# Antibody Fv substitutions against a DUF86 domain-containing protein from Cellulomonadaceae

Target sequence: MQRDRLFVTGMVDACVRIVHLTDGRDVTELERTPTEREALLWNFTVPGEAANQVSDDLRAAHPDVPWRHATSLRNRIVHGYWAIELDVLVSTARQVVPDMLERLRRAFAALDR

Starting Fv, numbered sequentially along each chain: VH: EVQLVQSGAEVKKPGESLKISCKGSGYIDSFARYHWVRQAPGQRLEWMGSIITILGKTAYNQKFKDRFVFSLDTSVSTAYLQISSLKAEDTAVYYCARDSPEGLAYWGQGTTVTVSS VL: DIQMTQSPSSVSASVGDRVTITCSASQGIGKYLNWYQQKPGKAPKLLIYHASSLESGVPSRFSGSGSGTDFTLTISSLQPEDFATYYCQYGKPSSSTFGGGTKLEIK

Predicted structure:
């Protein structure tokens, strides 16, 4: 439980940063700003690593959280091949991350009860 | 184990259309791409393009942008290739493949398409 | 687009021979080069990824080398089951290209 709260908090914070880093920035702008690009890559690895470490009980209690999507994306980044496809990262940040963030926030709220 | 099963052979006339299915089973990575690869008789492999499972985001080889459409039905783990306005030169084996971080690790058995008058 | 040129287009060789196939990219592609084997009537099979990494289950007589623009596939001691067509591929997921293939035939 205490470890689960730490990992879910980390996932929420990373998702917030992903949304912020891609708000108002297109692929062209991110190509010109390597600090923001590297931050984006890093923040995409955090949810996947945390998703591997949360308890089975937490996963079972919140099956609507896309734990496997986070793990899948992190694995592709770590193998280096996703790092060169910035438009996929931006599309994921806009199409997938907001819903994941909302679901993670609900899971976090349940842990505080 | 990942397996890809494609729809059966098609015999068509010029001007018709067709839709090839590629059903995946086993563990399917959400960010995996389904790739479509064409091979005309006796010819080289041609990469046609890809579609990302979770995003539905497509990438097309320029050669195949006009008459070829990739799509997904994630509810049945199936990728589709639709070909419109068929031509005799579309006669080929059409493969679907699913990538891993390493490369095109998983291949369907191929769908033979024959276009003749 | 990046073009991939394979050489030779065909090779005649005997069992036990050492065979080398080359692949050249029109621009630098780092190590994003894969090798595939295809037998008649069958789907291609991934042999080597990232220029030199052997796919699981592939015999150690296969090896790959190179980076940038020039790559090689080597079969150190040819076996009867190695007679096939070999393709290199620029393996970028959103923009990929196969080479023209190299047909390896029995001498």
């Amino acid at each position: 439980m205490q470890r689960d709260r730490l990992f879910v908090t980390g996932m929420v914070d990373a998702c917030v940063r992903i949304v912020h880093l891609t708000d108002g920035r297109d692929v062209t702008e991110l190509e010109r700003t390597p600090t923001e690009r590297e931050a984006l890559l890093w923040n995409f690895t955090v949810p996947g690593e945390a998703a591997n470490q949360v308890s089975d009980d937490l996963r079972a209690a919140h099956p609507d959280v896309p734990w496997r999507h986070a793990t899948s994306l992190r694995n592709r980044i770590v193998h280096g091949y996703w790092a060169i496809e910035l438009d996929v990262l931006v599309s994921t940040a806009r199409q997938v991350v907001p819903d994941m963030l909302e679901r993670l926030r609900r899971a976090f709220a349940a842990l505080d009860r | 184990e990942v397996q890809l099963v494609q729809s059966g052979a098609e015999v068509k006339k010029p001007g018709e259309s067709l839709k090839i299915s590629c059903k995946g089973s086993g563990y399917i990575d959400s960010f995996a791409r389904y790739h479509w690869v064409r091979q005309a008789p006796g010819q080289r492999l041609e990469w046609m393009g890809s579609i990302i499972t979770i995003l539905g985001k497509t990438a097309y080889n320029q050669k195949f942008k006009d008459r070829f459409v990739f799509s997904l039905d994630t509810s049945v783990s199936t990728a589709y290739l639709q070909i419109s306005s068929l031509k005799a030169e579309d006669t080929a084996v059409y493969y679907c493949a699913r990538d891993s971080p390493e490369g095109l690790a998983y291949w369907g058995q191929g769908t033979t398409v024959t276009v003749s008058s | 687009d990046i073009q991939m040129t394979q050489s030779p287009s065909s090779v005649s060789a005997s069992v036990g021979d050492r065979v080398t196939i080359t692949c050249s990219a029109s621009q630098g592609i780092g190590k994003y080069l894969n090798w595939y084997q295809q037998k008649p009537g069958k789907a291609p099979k991934l042999l080597i990824y990232h220029a030199s990494s052997l796919e699981s289950g592939v015999p150690s007589r296969f090896s790959g080398s190179g980076s940038g623009t020039d790559f090689t596939l080597t079969i150190s001691s040819l076996q009867p089951e190695d007679f096939a067509t070999y393709y290199c591929q620029y393996g970028k997921p959103s923009s990929s290209t196969f080479g023209g293939g190299t047909k390896l035939e029995i001498k």

All structures and binding outcomes here were predicted by computation, and none came from an assay.

## 1. Heavy-chain A32Y and light-chain P93F

Heavy-chain A32 in CDR-H1 grazed target R76, while light-chain P93 in CDR-L3 lay against target Y81 and E85. Computed binding for A32Y with P93F was far weaker than for the baseline, the starting design. No reliable pose emerged. Either aromatic ring may have crowded the interface.

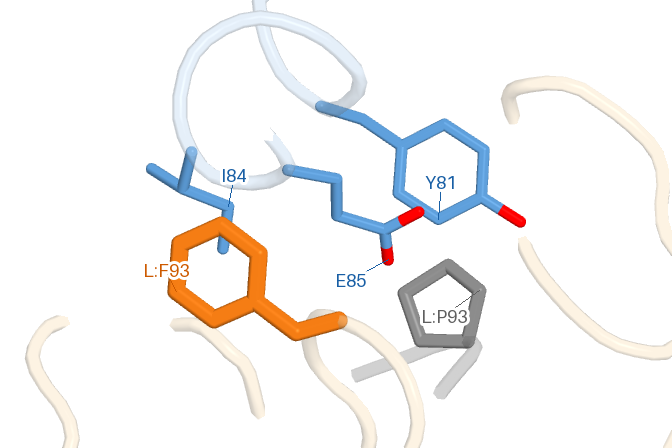
Light-chain P93F overlaid on the earlier pose near target Y81, I84 and E85, with the old side chain gray, the new one orange and target residues blue. These views use one predicted model apiece and draw its polar contacts as dashes; the discussion ignores those that don't recur across predictions.

## 2. Heavy-chain S30V and I54V

S30 in CDR-H1 hydrogen-bonded to target H69, and I54 in CDR-H2 touched H69 and V96. Following these substitutions, the binder was predicted to bind far less tightly. Both valines met H69, but the hydrogen bond and the V96 contact disappeared. Losing the hydroxyl or shortening the isoleucine could have been responsible.

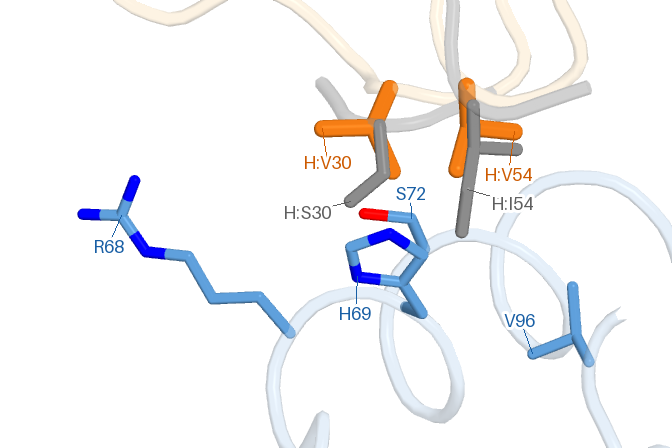
Heavy-chain S30V and I54V beside target R68, H69, S72 and V96.

## 3. Heavy-chain P101R

P101 in CDR-H3 rested against target R76 and H79. The P101R candidate's affinity was estimated to be far below the baseline's, and its placement was uncertain. A long, positive side chain beside R76 may have brought repulsion as well as crowding.

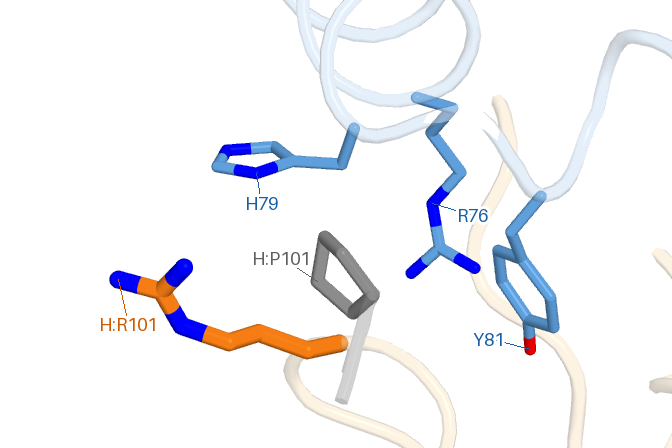
Heavy-chain P101R overlaid on the earlier pose near target R76, H79 and Y81.

## 4. Heavy-chain F31L

F31 in CDR-H1 nestled among target H69, S72, L73, R76, W82 and T92, with a backbone hydrogen bond to S72. By the model's reckoning, F31L made a much weaker binder, with no dependable pose. Leucine is hydrophobic too, but probably could not fill the space occupied by the flat ring.

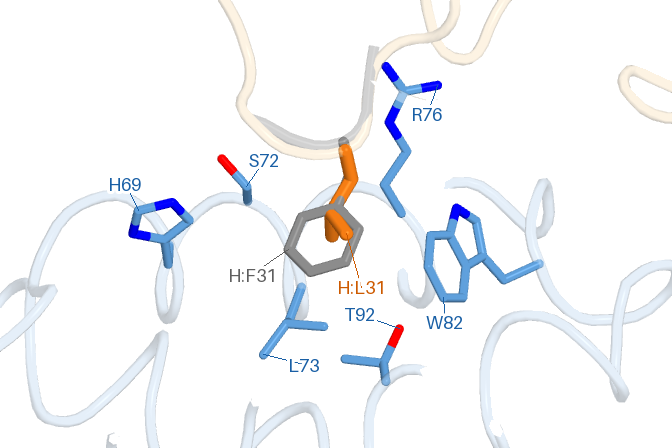
Heavy-chain F31L among target H69, S72, L73, R76, W82 and T92.

## 5. Heavy-chain I54M

I54 touched the target's helical residues H69 and V96. Computed binding for I54M was much weaker. Methionine kept both contacts, so they did not explain the result. Isoleucine's branched, less flexible shape may have suited this spot better.

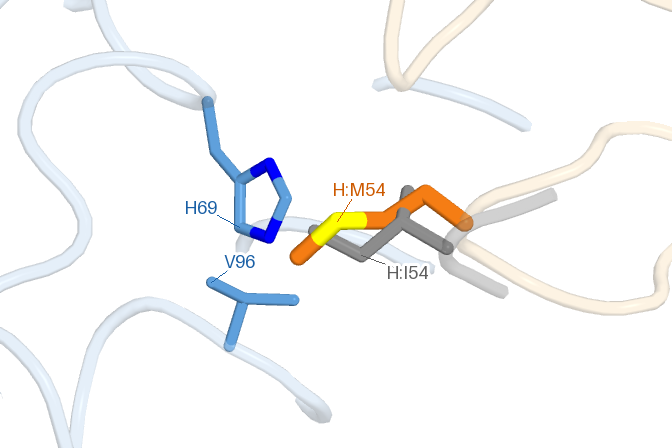
Heavy-chain I54M beside target H69 and V96.

## 6. Heavy-chain K57R

K57 in CDR-H2 lay against target D87 and formed a salt bridge with it. Following K57R, the binder was expected to bind less tightly. Arginine kept the bridge and added a hydrogen bond to target S91, but lost the packing against D87. Its broader tip may have fitted less well despite the same charge.

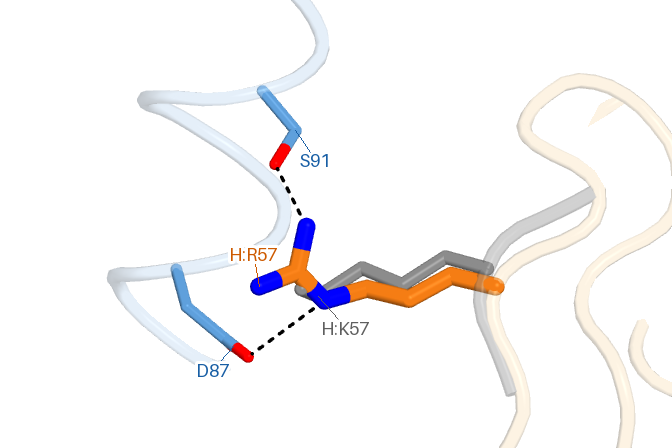
Heavy-chain K57R beside target D87 and S91.

## 7. Heavy-chain F31Q

F31 filled the site around target L73 and T92. The F31Q candidate's estimated affinity was far lower than the baseline's, and no trustworthy pose was found. As with leucine, losing the ring was the likely cause, and a polar amide probably suited this partly hydrophobic site poorly.

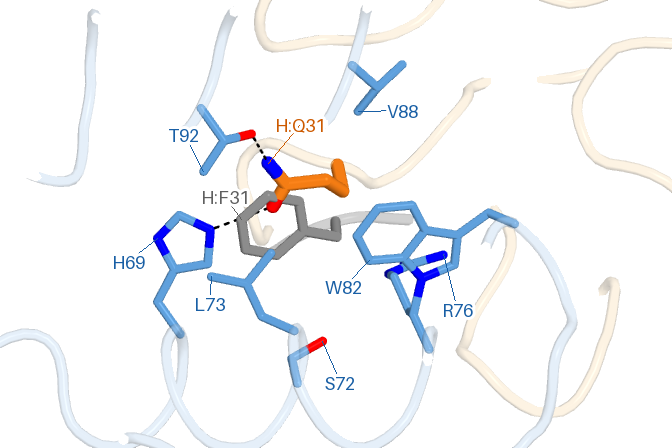
Heavy-chain F31Q among target H69, S72, L73, R76, W82, V88 and T92.

## 8. Heavy-chain A32K

A32 only brushed target R76. By the model's reckoning, A32K gave a far weaker binder that could not be placed reliably. Together with the tyrosine candidate, this suggested little room here, and lysine also put a positive charge near R76.

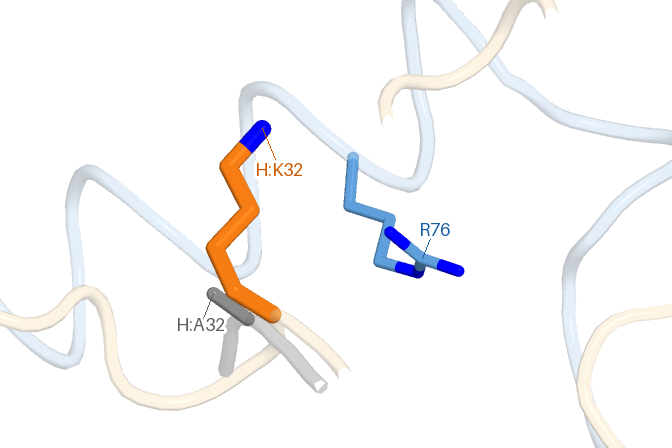
Heavy-chain A32K near target R76.

## 9. Light-chain Y32N

Y32 in CDR-L1 leaned on target Y81 and I84. Computed binding for Y32N was tighter, and this candidate became the baseline. N32 now touched target W82, as did light-chain Y49 and H50, while light-chain P93 reached target A83. On the heavy chain, F31 lost W82, L55 lost Q95 and D29 lost its hydrogen bond to S72. The smaller residue may have let the target loop settle against the light chain.

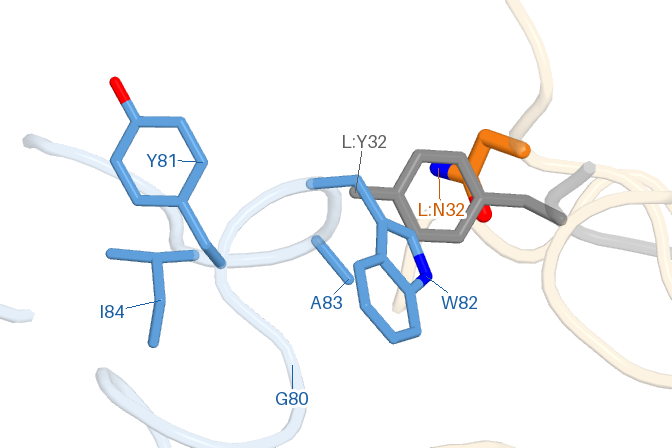
Light-chain Y32N beside target G80, Y81, W82, A83 and I84.

## 10. Heavy-chain L104I

L104 in CDR-H3 had no lasting contact with the target. Following L104I, the binder was predicted to bind more tightly, and the substitution joined Y32N in the baseline. Isoleucine made no lasting contact either, so any effect was presumably indirect, perhaps through the shape of CDR-H3.

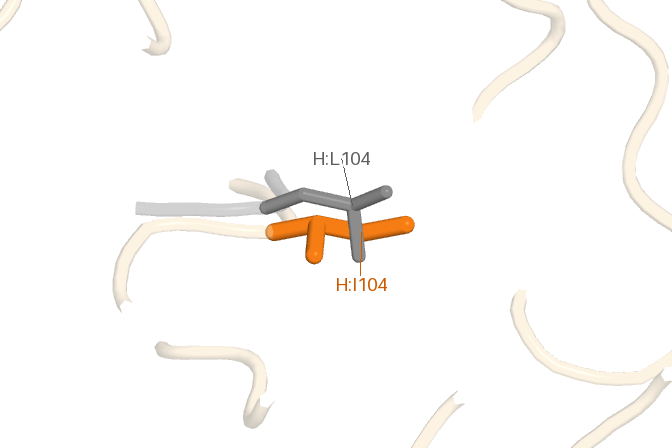
Heavy-chain L104I, with no target residue near enough to be drawn.

## 11. Heavy-chain I52L and light-chain K31S

Heavy-chain I52 in CDR-H2 touched target V88, whereas light-chain K31 in CDR-L1 had no persistent contact. The candidate's affinity was estimated to be higher than the baseline's, and both substitutions were carried forward. L52 stayed on V88, and S31 made no stable contact. Heavy-chain L55 regained target Q95, while heavy-chain K57 stopped packing against D87. CDR-H2 may have shifted favorably, but neither substitution was tested alone.

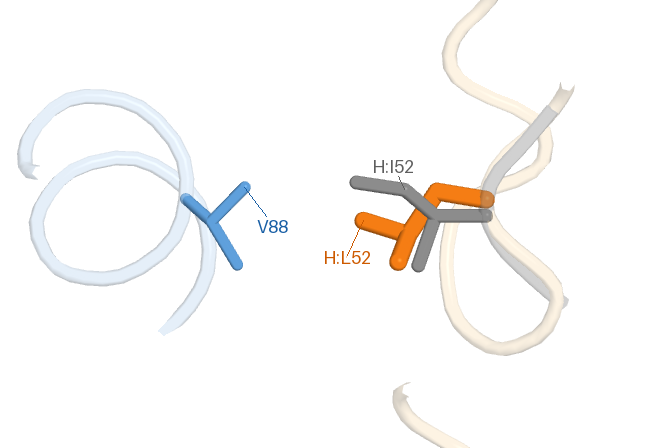
Heavy-chain I52L beside target V88.

## 12. Heavy-chain Y27L and light-chain P93G

Heavy-chain Y27 in CDR-H1 hydrogen-bonded to target S72, and light-chain P93 rested on target E85. By the model's reckoning, this candidate was about as good a binder as the baseline, which was retained. L27 merely grazed target R68, and light-chain K92 lost its salt bridge to E85. New backbone hydrogen bonds, from G93 to E85 and from heavy-chain I28 and S30 to S72, may have offset the losses.

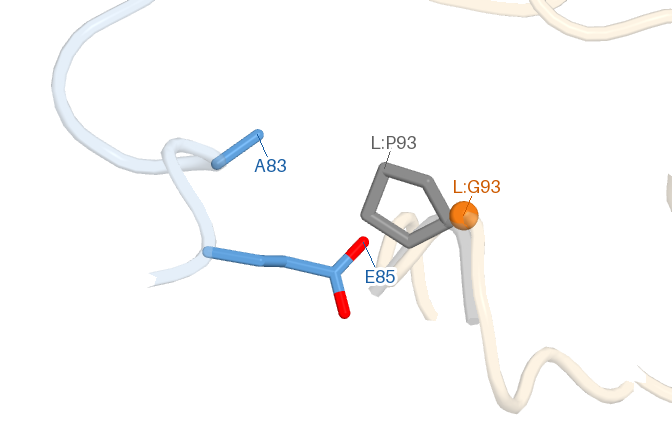
Light-chain P93G beside target A83 and E85.

## 13. Heavy-chain S100G and light-chain S94T

Heavy-chain S100 in CDR-H3 made a backbone hydrogen bond to target R76. Light-chain S94 in CDR-L3 bonded to target E85 through both backbone and side chain. Computed binding for the pair was far weaker, with no credible pose. Glycine may have loosened CDR-H3, or threonine's extra methyl may have disturbed the fit at E85.

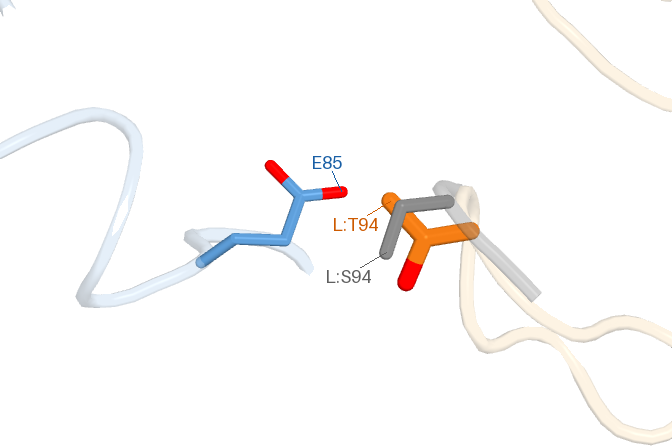
Light-chain S94T beside target E85.

## 14. Heavy-chain D29Y and F31L

D29 in CDR-H1 formed a salt bridge with target R76, and F31 now sat among H69, S72, L73, R76, V88 and T92. Following these substitutions, the binder was expected to bind far less tightly, and its pose was unresolved. F31L alone had done similar damage to an earlier baseline, so the cost of removing D29's charge remained unknown.

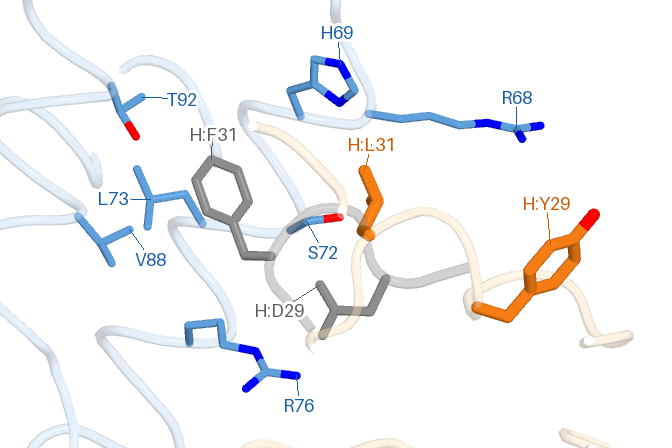
Heavy-chain D29Y and F31L overlaid on the earlier pose near target H69, S72, L73 and R76.

## 15. Light-chain H50I

H50 in CDR-L2 touched target Y81 and W82. The H50I candidate's affinity was estimated to be lower than the baseline's. Isoleucine kept only W82, and the salt bridge from light-chain K92 to target E85 disappeared. A flat imidazole probably matched the neighboring aromatic rings better than a branched aliphatic group.

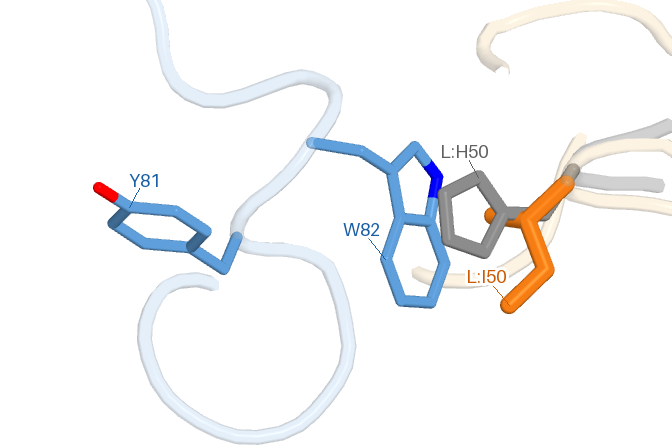
Light-chain H50I beside target Y81 and W82.

## 16. Heavy-chain R33Y and P101L

R33 in CDR-H1 formed a salt bridge with target E85, and P101 lay on target R76 and H79. By the model's reckoning, this candidate was a weaker binder than the baseline. Y33 only skimmed E85 and V88. L101 kept proline's contacts and added target N75, but heavy-chain D99 and S100 lost their backbone hydrogen bonds to R76, while heavy-chain F31 gained one. The missing salt bridge, an altered CDR-H3 or both could have been responsible.

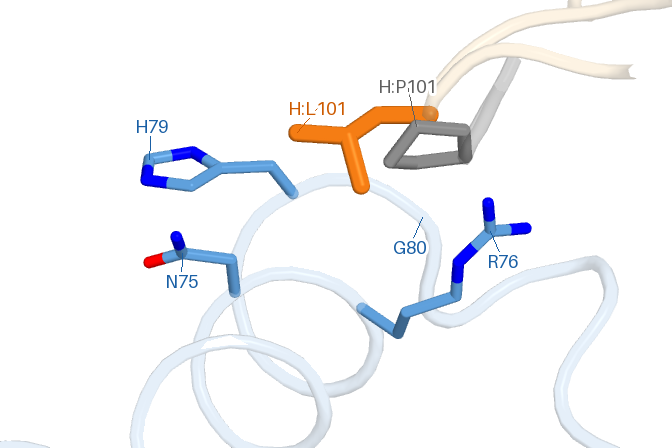
Heavy-chain P101L beside target N75, R76, H79 and G80.

## Final design and target preferences

The best design was candidate 11, carrying heavy-chain I52L and L104I with light-chain K31S and Y32N. It was predicted to bind far better than the start, with a confidently modelled interface.

Final sequence: VH: EVQLVQSGAEVKKPGESLKISCKGSGYIDSFARYHWVRQAPGQRLEWMGSILTILGKTAYNQKFKDRFVFSLDTSVSTAYLQISSLKAEDTAVYYCARDSPEGIAYWGQGTTVTVSS VL: DIQMTQSPSSVSASVGDRVTITCSASQGIGSNLNWYQQKPGKAPKLLIYHASSLESGVPSRFSGSGSGTDFTLTISSLQPEDFATYYCQYGKPSSSTFGGGTKLEIK

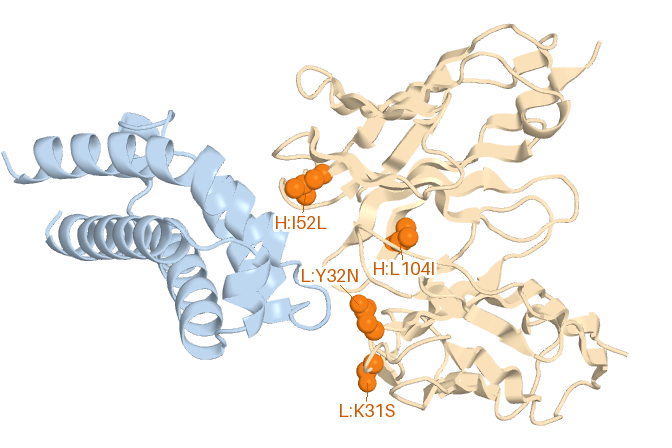
The final complex, with the target pale blue, the binder pale orange and side chains that differ from the start as orange spheres.

On the target's helices, the predictions favored an aromatic ring at heavy-chain 31, set among H69, L73, V88 and T92. Around it, heavy-chain S30 and I54 met H69, L52 covered V88, and L55 reached S91 and Q95. Target R76 was held by acidic heavy-chain D29 and D99, backbone hydrogen bonds from CDR-H3 and the compact P101.

At the target loop, the predictions favored a small asparagine at light-chain 32 and histidine at light-chain 50, joining framework Y49 around W82. Target E85 was paired with positive heavy-chain R33 and light-chain K92, plus the hydroxyl of light-chain S94. Several of these roles rested on modelled contacts rather than isolated substitutions.

The predictions argued against replacing heavy-chain F31 with leucine or glutamine, placing long positive side chains near R76 at heavy-chain 32 or 101, and assuming that conservative changes such as heavy-chain I54M or K57R would be harmless.